An alanine near the end of a helix marked the centre of this site on Salmonella pathogenicity island 2 protein C from Sodalis, leaving a low spot between a leucine-rich surface and an exposed strand. The binder was a 93-residue miniprotein. All structures were models, and every effect on binding was predicted from those models rather than measured.

Target: MLNKFRSVPFLDNIHLSEKGDMVLMSIDNLPAQVYVSTLSFYFTILLDDTKNLSDTSMHYLTLLLAAHPDIHDYAVQLTAAGIWLGCYYDETLTNEALATELEKQLALARYLTNVVASLCITSQEARHEVEL

Starting binder: MEEIKELVKKLIEEFLKNKPLKIKISFSPDEDYRVKIVPVYRDGKALVIFVVQDKDGNVYVFKYTEKDNTLTELSDDEYKELNKLVEEFLKNQ

A model of the two together, with the target as the first chain:
Amino acid sequence: MLNKFRSVPFLDNIHLSEKGDMVLMSIDNLPAQVYVSTLSFYFTILLDDTKNLSDTSMHYLTLLLAAHPDIHDYAVQLTAAGIWLGCYYDETLTNEALATELEKQLALARYLTNVVASLCITSQEARHEVEL
Amino acid sequence: MEEIKELVKKLIEEFLKNKPLKIKISFSPDEDYRVKIVPVYRDGKALVIFVVQDKDGNVYVFKYTEKDNTLTELSDDEYKELNKLVEEFLKNQ
């Protein structure tokens, strides 16, 4: 599995976590954490290290993902470490197919990073406006 | 519509069974429907959108809120917002 990731040119710093339960890496300078199982892996990309999104913002993110034209089922997770974009891949993907799919996930992650930042700014502006 | 709701209820059951690993539910109902599943998690609880397309191209979208254990179809306003987002993605490609 690690050698498959090493074949993808925009993945760097590929190593096992201290517990050995994840593969850690960078994807085009974004932190990534990969959960590997027997037949598959779940590739997650950090969008933002904050975890404070309103229910309205979470709903908006969900609709945005539903509208996205890619046929992949992407997920968003809010953890103690932040907000992550995840996608599940079959282990049997060729290295070329994996690189193509990870480029799509990265492009979405870059877009969602901007969306999340905008949602946080809008909440701050609304709060200040009410106080004034 | 009743057939689609029953499909989505079965998808919810499978989604909840696999939840601890955040693993994509890799089943297409493949008989007459194409399904996209969009979960967003907070504190281990999901908000999940199910996008169901029938063989005629009709699209039905459901929202499952695990926190309240509720399943609803999107409102007309939510469908309008979704369609606007779809158009924006297509325009910017």

That alanine was target A66. The binder's first strand ran past it to pair with target V76 and L78, while its second helix lay against target L63, L64 and A67. Each trial made substitutions in the best binder so far, called the parent sequence.

## Trial 1: L82V/V86M/F89M

In the binder's second helix, L82 touched target A66 and A67, V86 touched A67, and F89 lay among L64, A67, H68, P69 and Y111. With these substitutions present, predicted binding appeared greatly diminished. No reliable complex emerged, so the loss of the aromatic ring was only one possible cause.

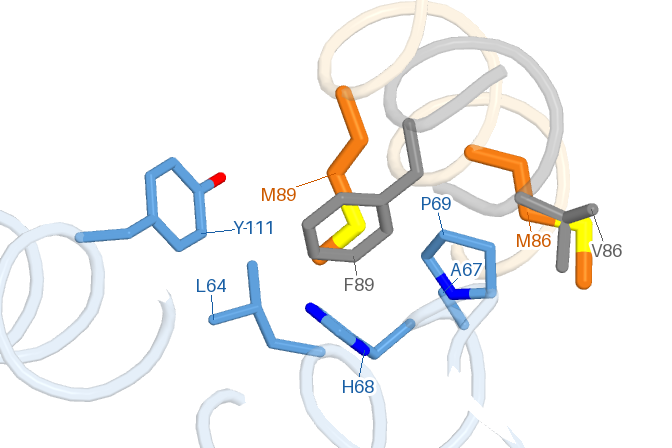
F89M and V86M near target A67, H68 and Y111, with old side chains gray, new ones orange and target residues blue. Each close-up shows one of several predicted models, with close polar atoms joined by dashes; some don't hold up in repeat predictions, and the text doesn't count them.

## Trial 2: R42L/I49H/K63H

Binder R42 formed a salt bridge with target D55 and a hydrogen bond to the L53 backbone. Binder I49 rested on target T62 and A66, and binder K63 bonded to target H59. Following these substitutions, the target was expected to be bound far worse than by the parent sequence. The binder could not be placed confidently. Leucine cannot make arginine's polar contacts, though either histidine may also have hurt.

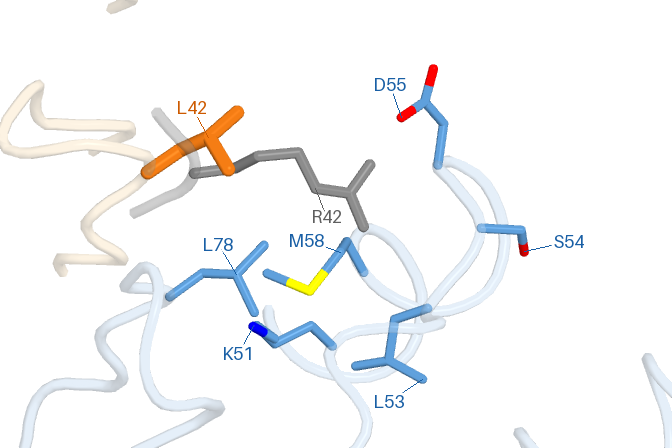
R42L beside target L53, D55, M58 and L78.

## Trial 3: K36D/V40E/I49L

Binder K36 hydrogen-bonded to the backbone of target L65, A66 and H68. Binder V40 sat against target M58, T62 and V76, and binder I49 against T62 and A66. In the model, the variant looked like a much worse binder than the parent sequence, with no dependable pose. Acids plausibly suited neither the carbonyl oxygens at the helix end nor the largely nonpolar patch under V40.

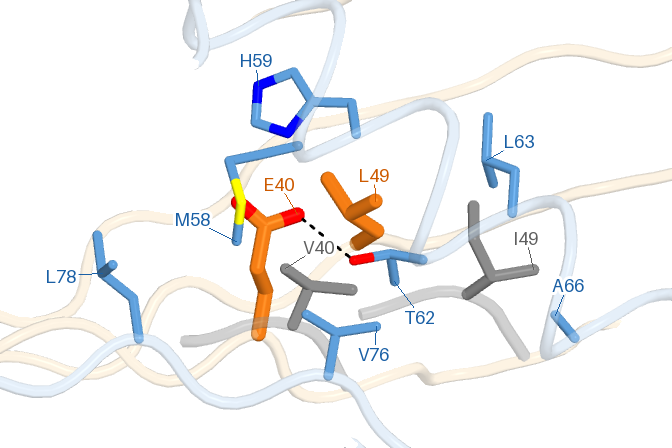
V40E and I49L with target M58, T62, A66 and V76.

## Trial 4: K24S/L85W

Binder K24 touched target Y88 from a loop, and binder L85 met target L63 and L64. The variant was predicted to lose a great deal of affinity. Tryptophan may have been too bulky to fit between the helices, but there was no trustworthy structure to check.

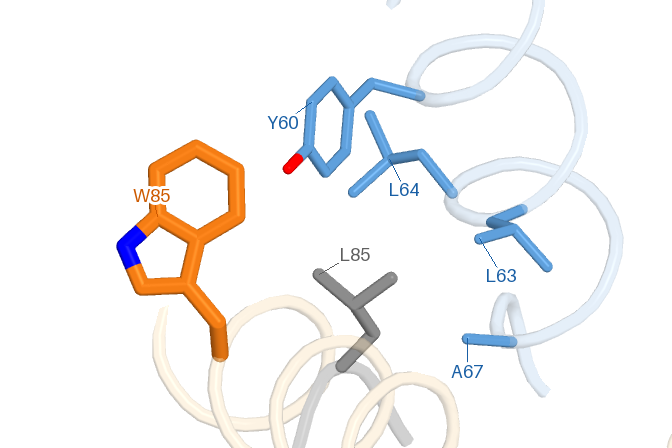
L85W facing target Y60, L63, L64 and A67.

## Trial 5: K36W/Y41M

Binder K36 bonded to the end of the target helix, while binder Y41 paired its backbone with target V76 and L78 and leaned on Q77. With the parent sequence as the baseline, K36W/Y41M sharply lowered computed affinity. The pose became uncertain. Methionine can still pair through its backbone, which made the lost lysine the likelier culprit.

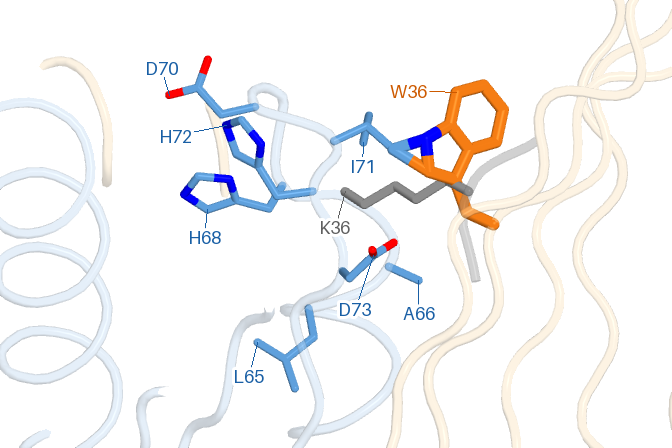
K36W near target L65, A66, H68 and D73.

## Trial 6: Y41F/L47N/I49R

Binder Y41 lay on target Q77, while L47 and I49, on the binder's second strand, together covered target H59, T62 and A66. The predicted effect was weaker binding. F41 kept tyrosine's contacts, but N47 made no lasting contact and R49 touched only target T62, with binder V51 now meeting A66. Poorer nonpolar cover of the target helix probably mattered most.

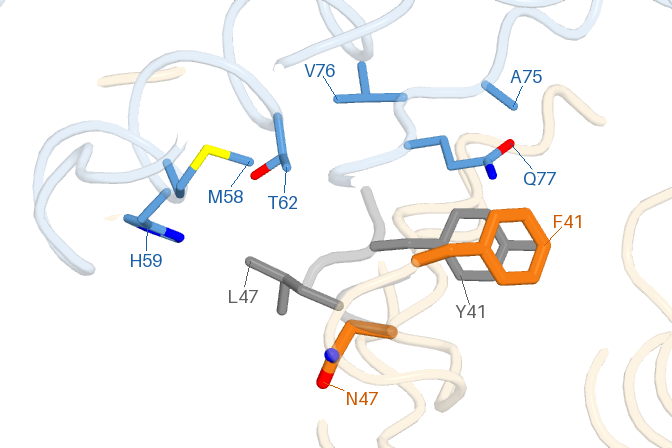
Y41F and L47N with target H59, T62, V76 and Q77.

## Trial 7: K36R/R42N/F89T

Binder K36 and F89 flanked the end of the target helix, and binder R42 held target L53 and D55. In the presence of these substitutions, modelled binding appeared diminished. R36 kept the bonds to the target backbone, but N42 touched only target M58, and T89 only H68. The missing salt bridge and aromatic packing were both plausible causes.

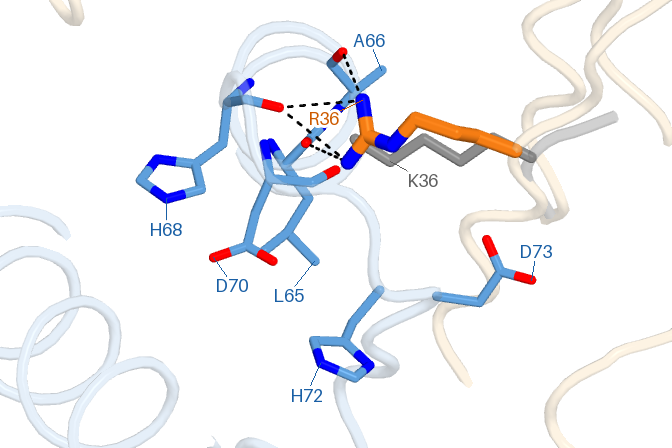
K36R beside target L65, A66 and H68.

## Trial 8: K36V

Binder K36, which bonded to the backbone of target L65, A66 and H68, was changed alone. Following K36V, the target was predicted to be bound far worse than by the parent sequence. No convincing complex formed. Carbonyls at a helix's C-terminal end lack their usual partners, so lysine's positive amine probably capped them, as valine cannot.

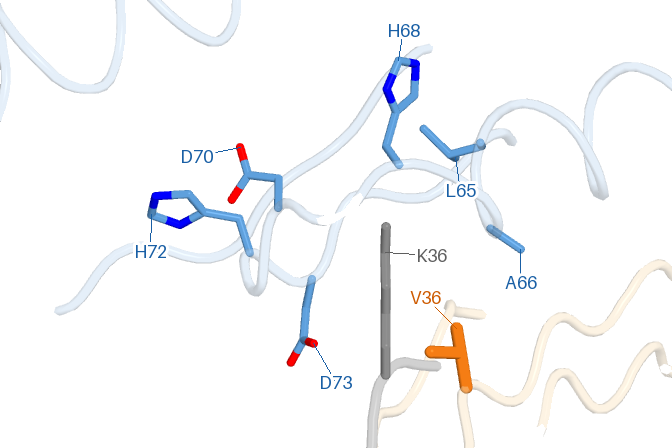
K36V near target L65, A66, H68 and D70.

## Trial 9: I49Q/E81D/Q93R

Binder I49 covered target T62 and A66, binder E81 touched target L63, and the binder's terminal Q93 grazed target P69. The modelled variant looked like a worse binder than the parent sequence. Q49 gained a hydrogen bond to T62 but left A66, the shorter D81 scarcely reached L63, and R93 found no steady partner. The new bond apparently did not repay the lost packing.

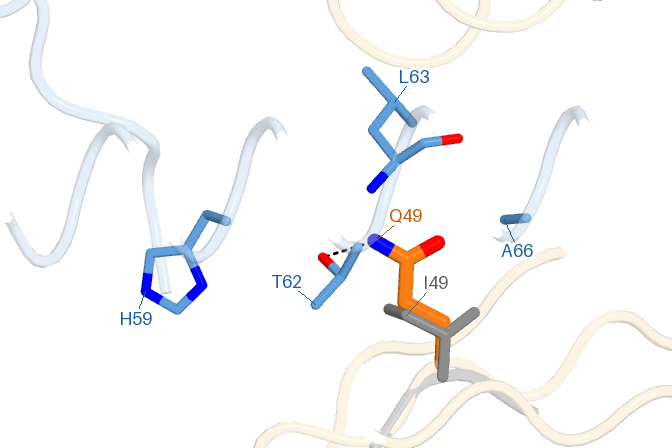
I49Q over target T62, L63 and A66.

## Trial 10: V38G

V38, in the binder's first strand, pressed against target L65 and A66. The V38G variant was predicted to gain affinity, and it became the parent sequence. The G38 backbone hydrogen-bonded to target T62, and binder I37, V40 and L47 gained packing on target D73, L61 and M58, respectively. Although valine usually favors strands, its branched side chain may have held this one away from the helix.

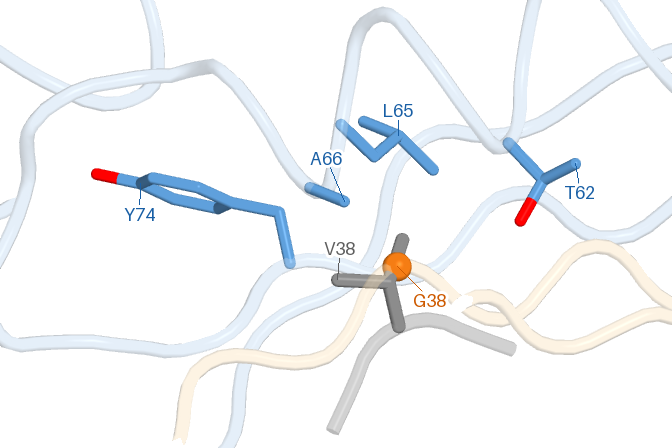
V38G against target T62, L65 and A66.

## Trial 11: K36R/D43S

Binder K36 now bonded to the backbone of target L65 and H68 and formed a salt bridge with D73, while binder D43 brushed target L78. Relative to the parent sequence, K36R/D43S greatly lowered predicted affinity. R36 retained only the H68 bond, and the binder's backbone bonds to target T62 disappeared. S43 still brushed L78, suggesting that arginine's larger head was the problem despite its matching charge.

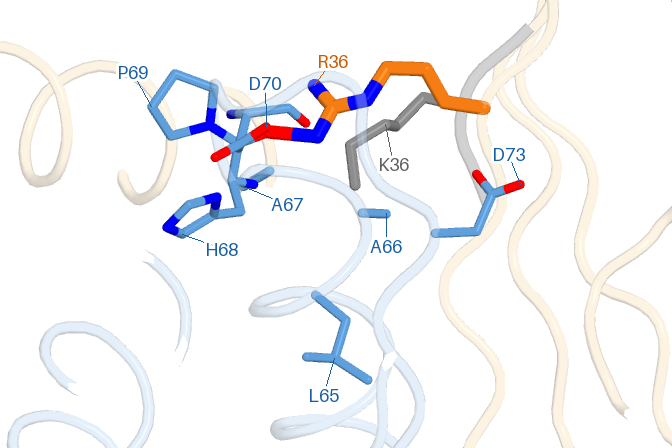
K36R with target L65, H68 and D73.

## Trial 12: Y41I/E81I/V86M

Binder Y41 lay on target Q77, E81 on target Y60 and L63, and V86 on target A67. The expected effect was stronger binding, and all three substitutions were carried forward. Each new residue kept the same partners, so the contacts did not readily explain the gain. Isoleucine may have suited the strand at 41 and the nonpolar surroundings at 81, but neither was tested alone.

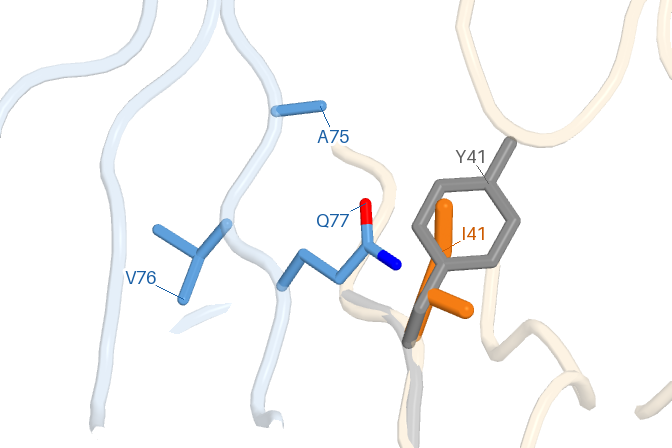
Y41I along target A75, V76 and Q77.

## Trial 13: K36P

Binder K36 still bonded to target L65 and H68 and rested on A66. With K36P present, computed binding appeared diminished. P36 made no persistent contact, and neighbouring binder I37 lost its backbone bond and packing with target D73. Proline likely both removed the helix cap and disturbed the strand.

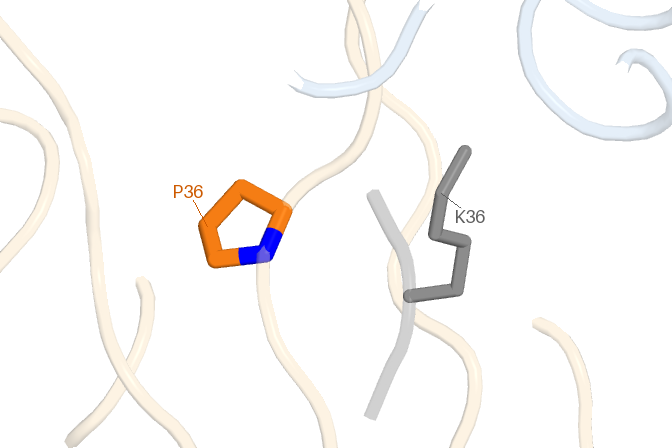
K36P, with the old binder laid onto the new pose and no target residue close enough to draw.

## Trial 14: I25R/G38S

Binder I25 only skimmed target D73, and binder G38 now made just glancing contact with target T62, L65 and A66. Following I25R/G38S, the target was predicted to be bound better than by the parent sequence, and both substitutions were kept. R25 remained marginal, whereas S38 nestled against L65 and A66 and hydrogen-bonded to the A66 backbone. Binder K36 also regained its bond to A66. Serine seemed small enough to fit while adding a useful hydroxyl.

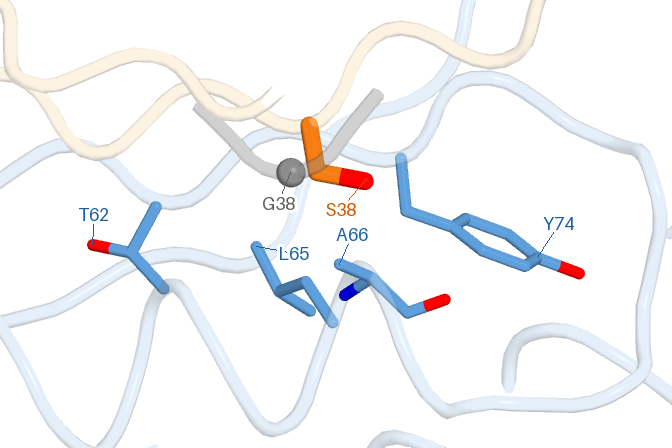
G38S beside target T62, L65 and A66.

## Trial 15: I4V/K19R/S38G

Binder I4 and K19 had no regular target contact, while S38 bonded to target A66. By prediction, the variant looked like a worse binder than the parent sequence. G38 hardly reached the helix, and binder K36 again lost its A66 bond. This supported a role for serine, although the other substitutions could have acted indirectly.

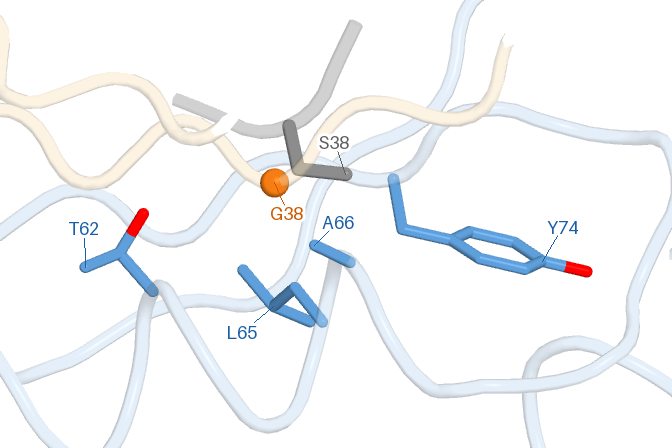
S38G near target T62, L65, A66 and Y74.

## Trial 16: V35A

Binder V35 made only slight contact with target D73. The V35A variant was expected to keep about the affinity of the parent sequence, and it was not adopted. A35 was equally peripheral, which probably explained the tolerance.

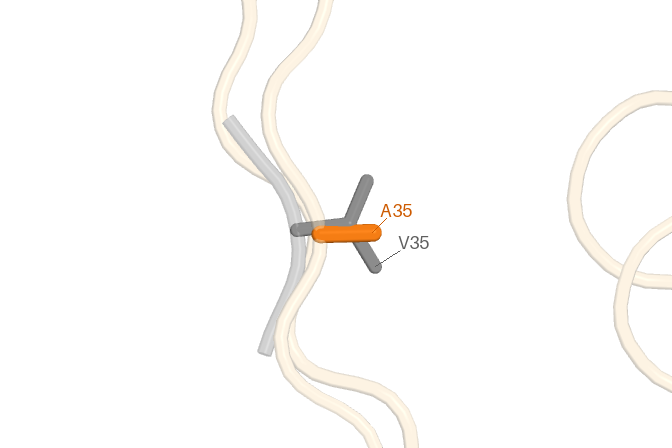
V35A, with no target residue near enough to be shown.

## Trial 17: P20N/I49T/V61A

Binder P20 touched target Y42, binder I49 covered target T62, L63 and A66, and binder V61 had no stable target contact. These substitutions kept predicted affinity near baseline, and the parent sequence stayed. N20 left Y42 and grazed target Y88, while A61 stayed out of contact. T49 lost L63 but held T62 and A66 and hydrogen-bonded to T62, so gains and losses may have cancelled.

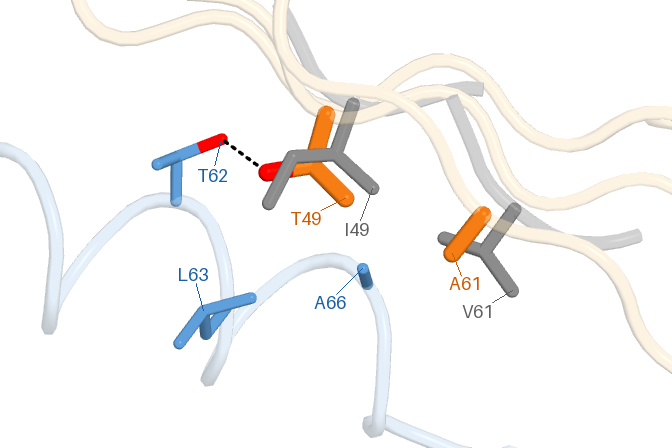
I49T and V61A with target T62, L63 and A66.

## What the target wants

The best design came from trial 14 and carried I25R/V38S/Y41I/E81I/V86M relative to the start. It was predicted to bind far better than the starting binder, with a confidently modelled interface.

Final binder: MEEIKELVKKLIEEFLKNKPLKIKRSFSPDEDYRVKISPVIRDGKALVIFVVQDKDGNVYVFKYTEKDNTLTELSDDEYKILNKLMEEFLKNQ

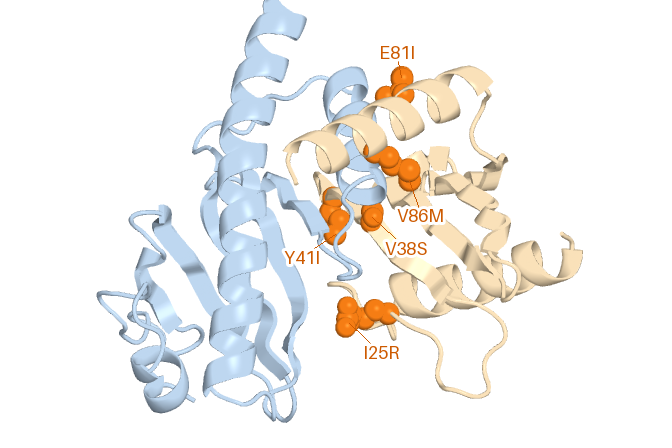
The final complex, with the target pale blue, the binder pale orange and side chains that differ from the start as orange spheres.

The predictions favored a binder strand that paired with target V76 and L78 through positions 39 and 41, with a positive residue near each end. Lysine at binder 36, capping the target helix, had the clearest support, since every variant replacing it fared worse. Arginine at binder 42 reached target D55, though it was never changed alone. Between them, the models preferred a small residue at 38, with serine apparently best, and retained nonpolar V40.

Along the target helix, they favored mostly hydrophobic cover from binder L47, I49, I81, L82, L85 and M86, with aromatic F89 near target H68 and Y111. Threonine appeared tolerable at 49. The predictions argued against replacing K36 or keeping valine at 38. Less certainly, because these substitutions came in groups, they also disfavored an acid at 40, long polar side chains at 49, tryptophan at 85, and removal of the charge at 42 or the ring at 89.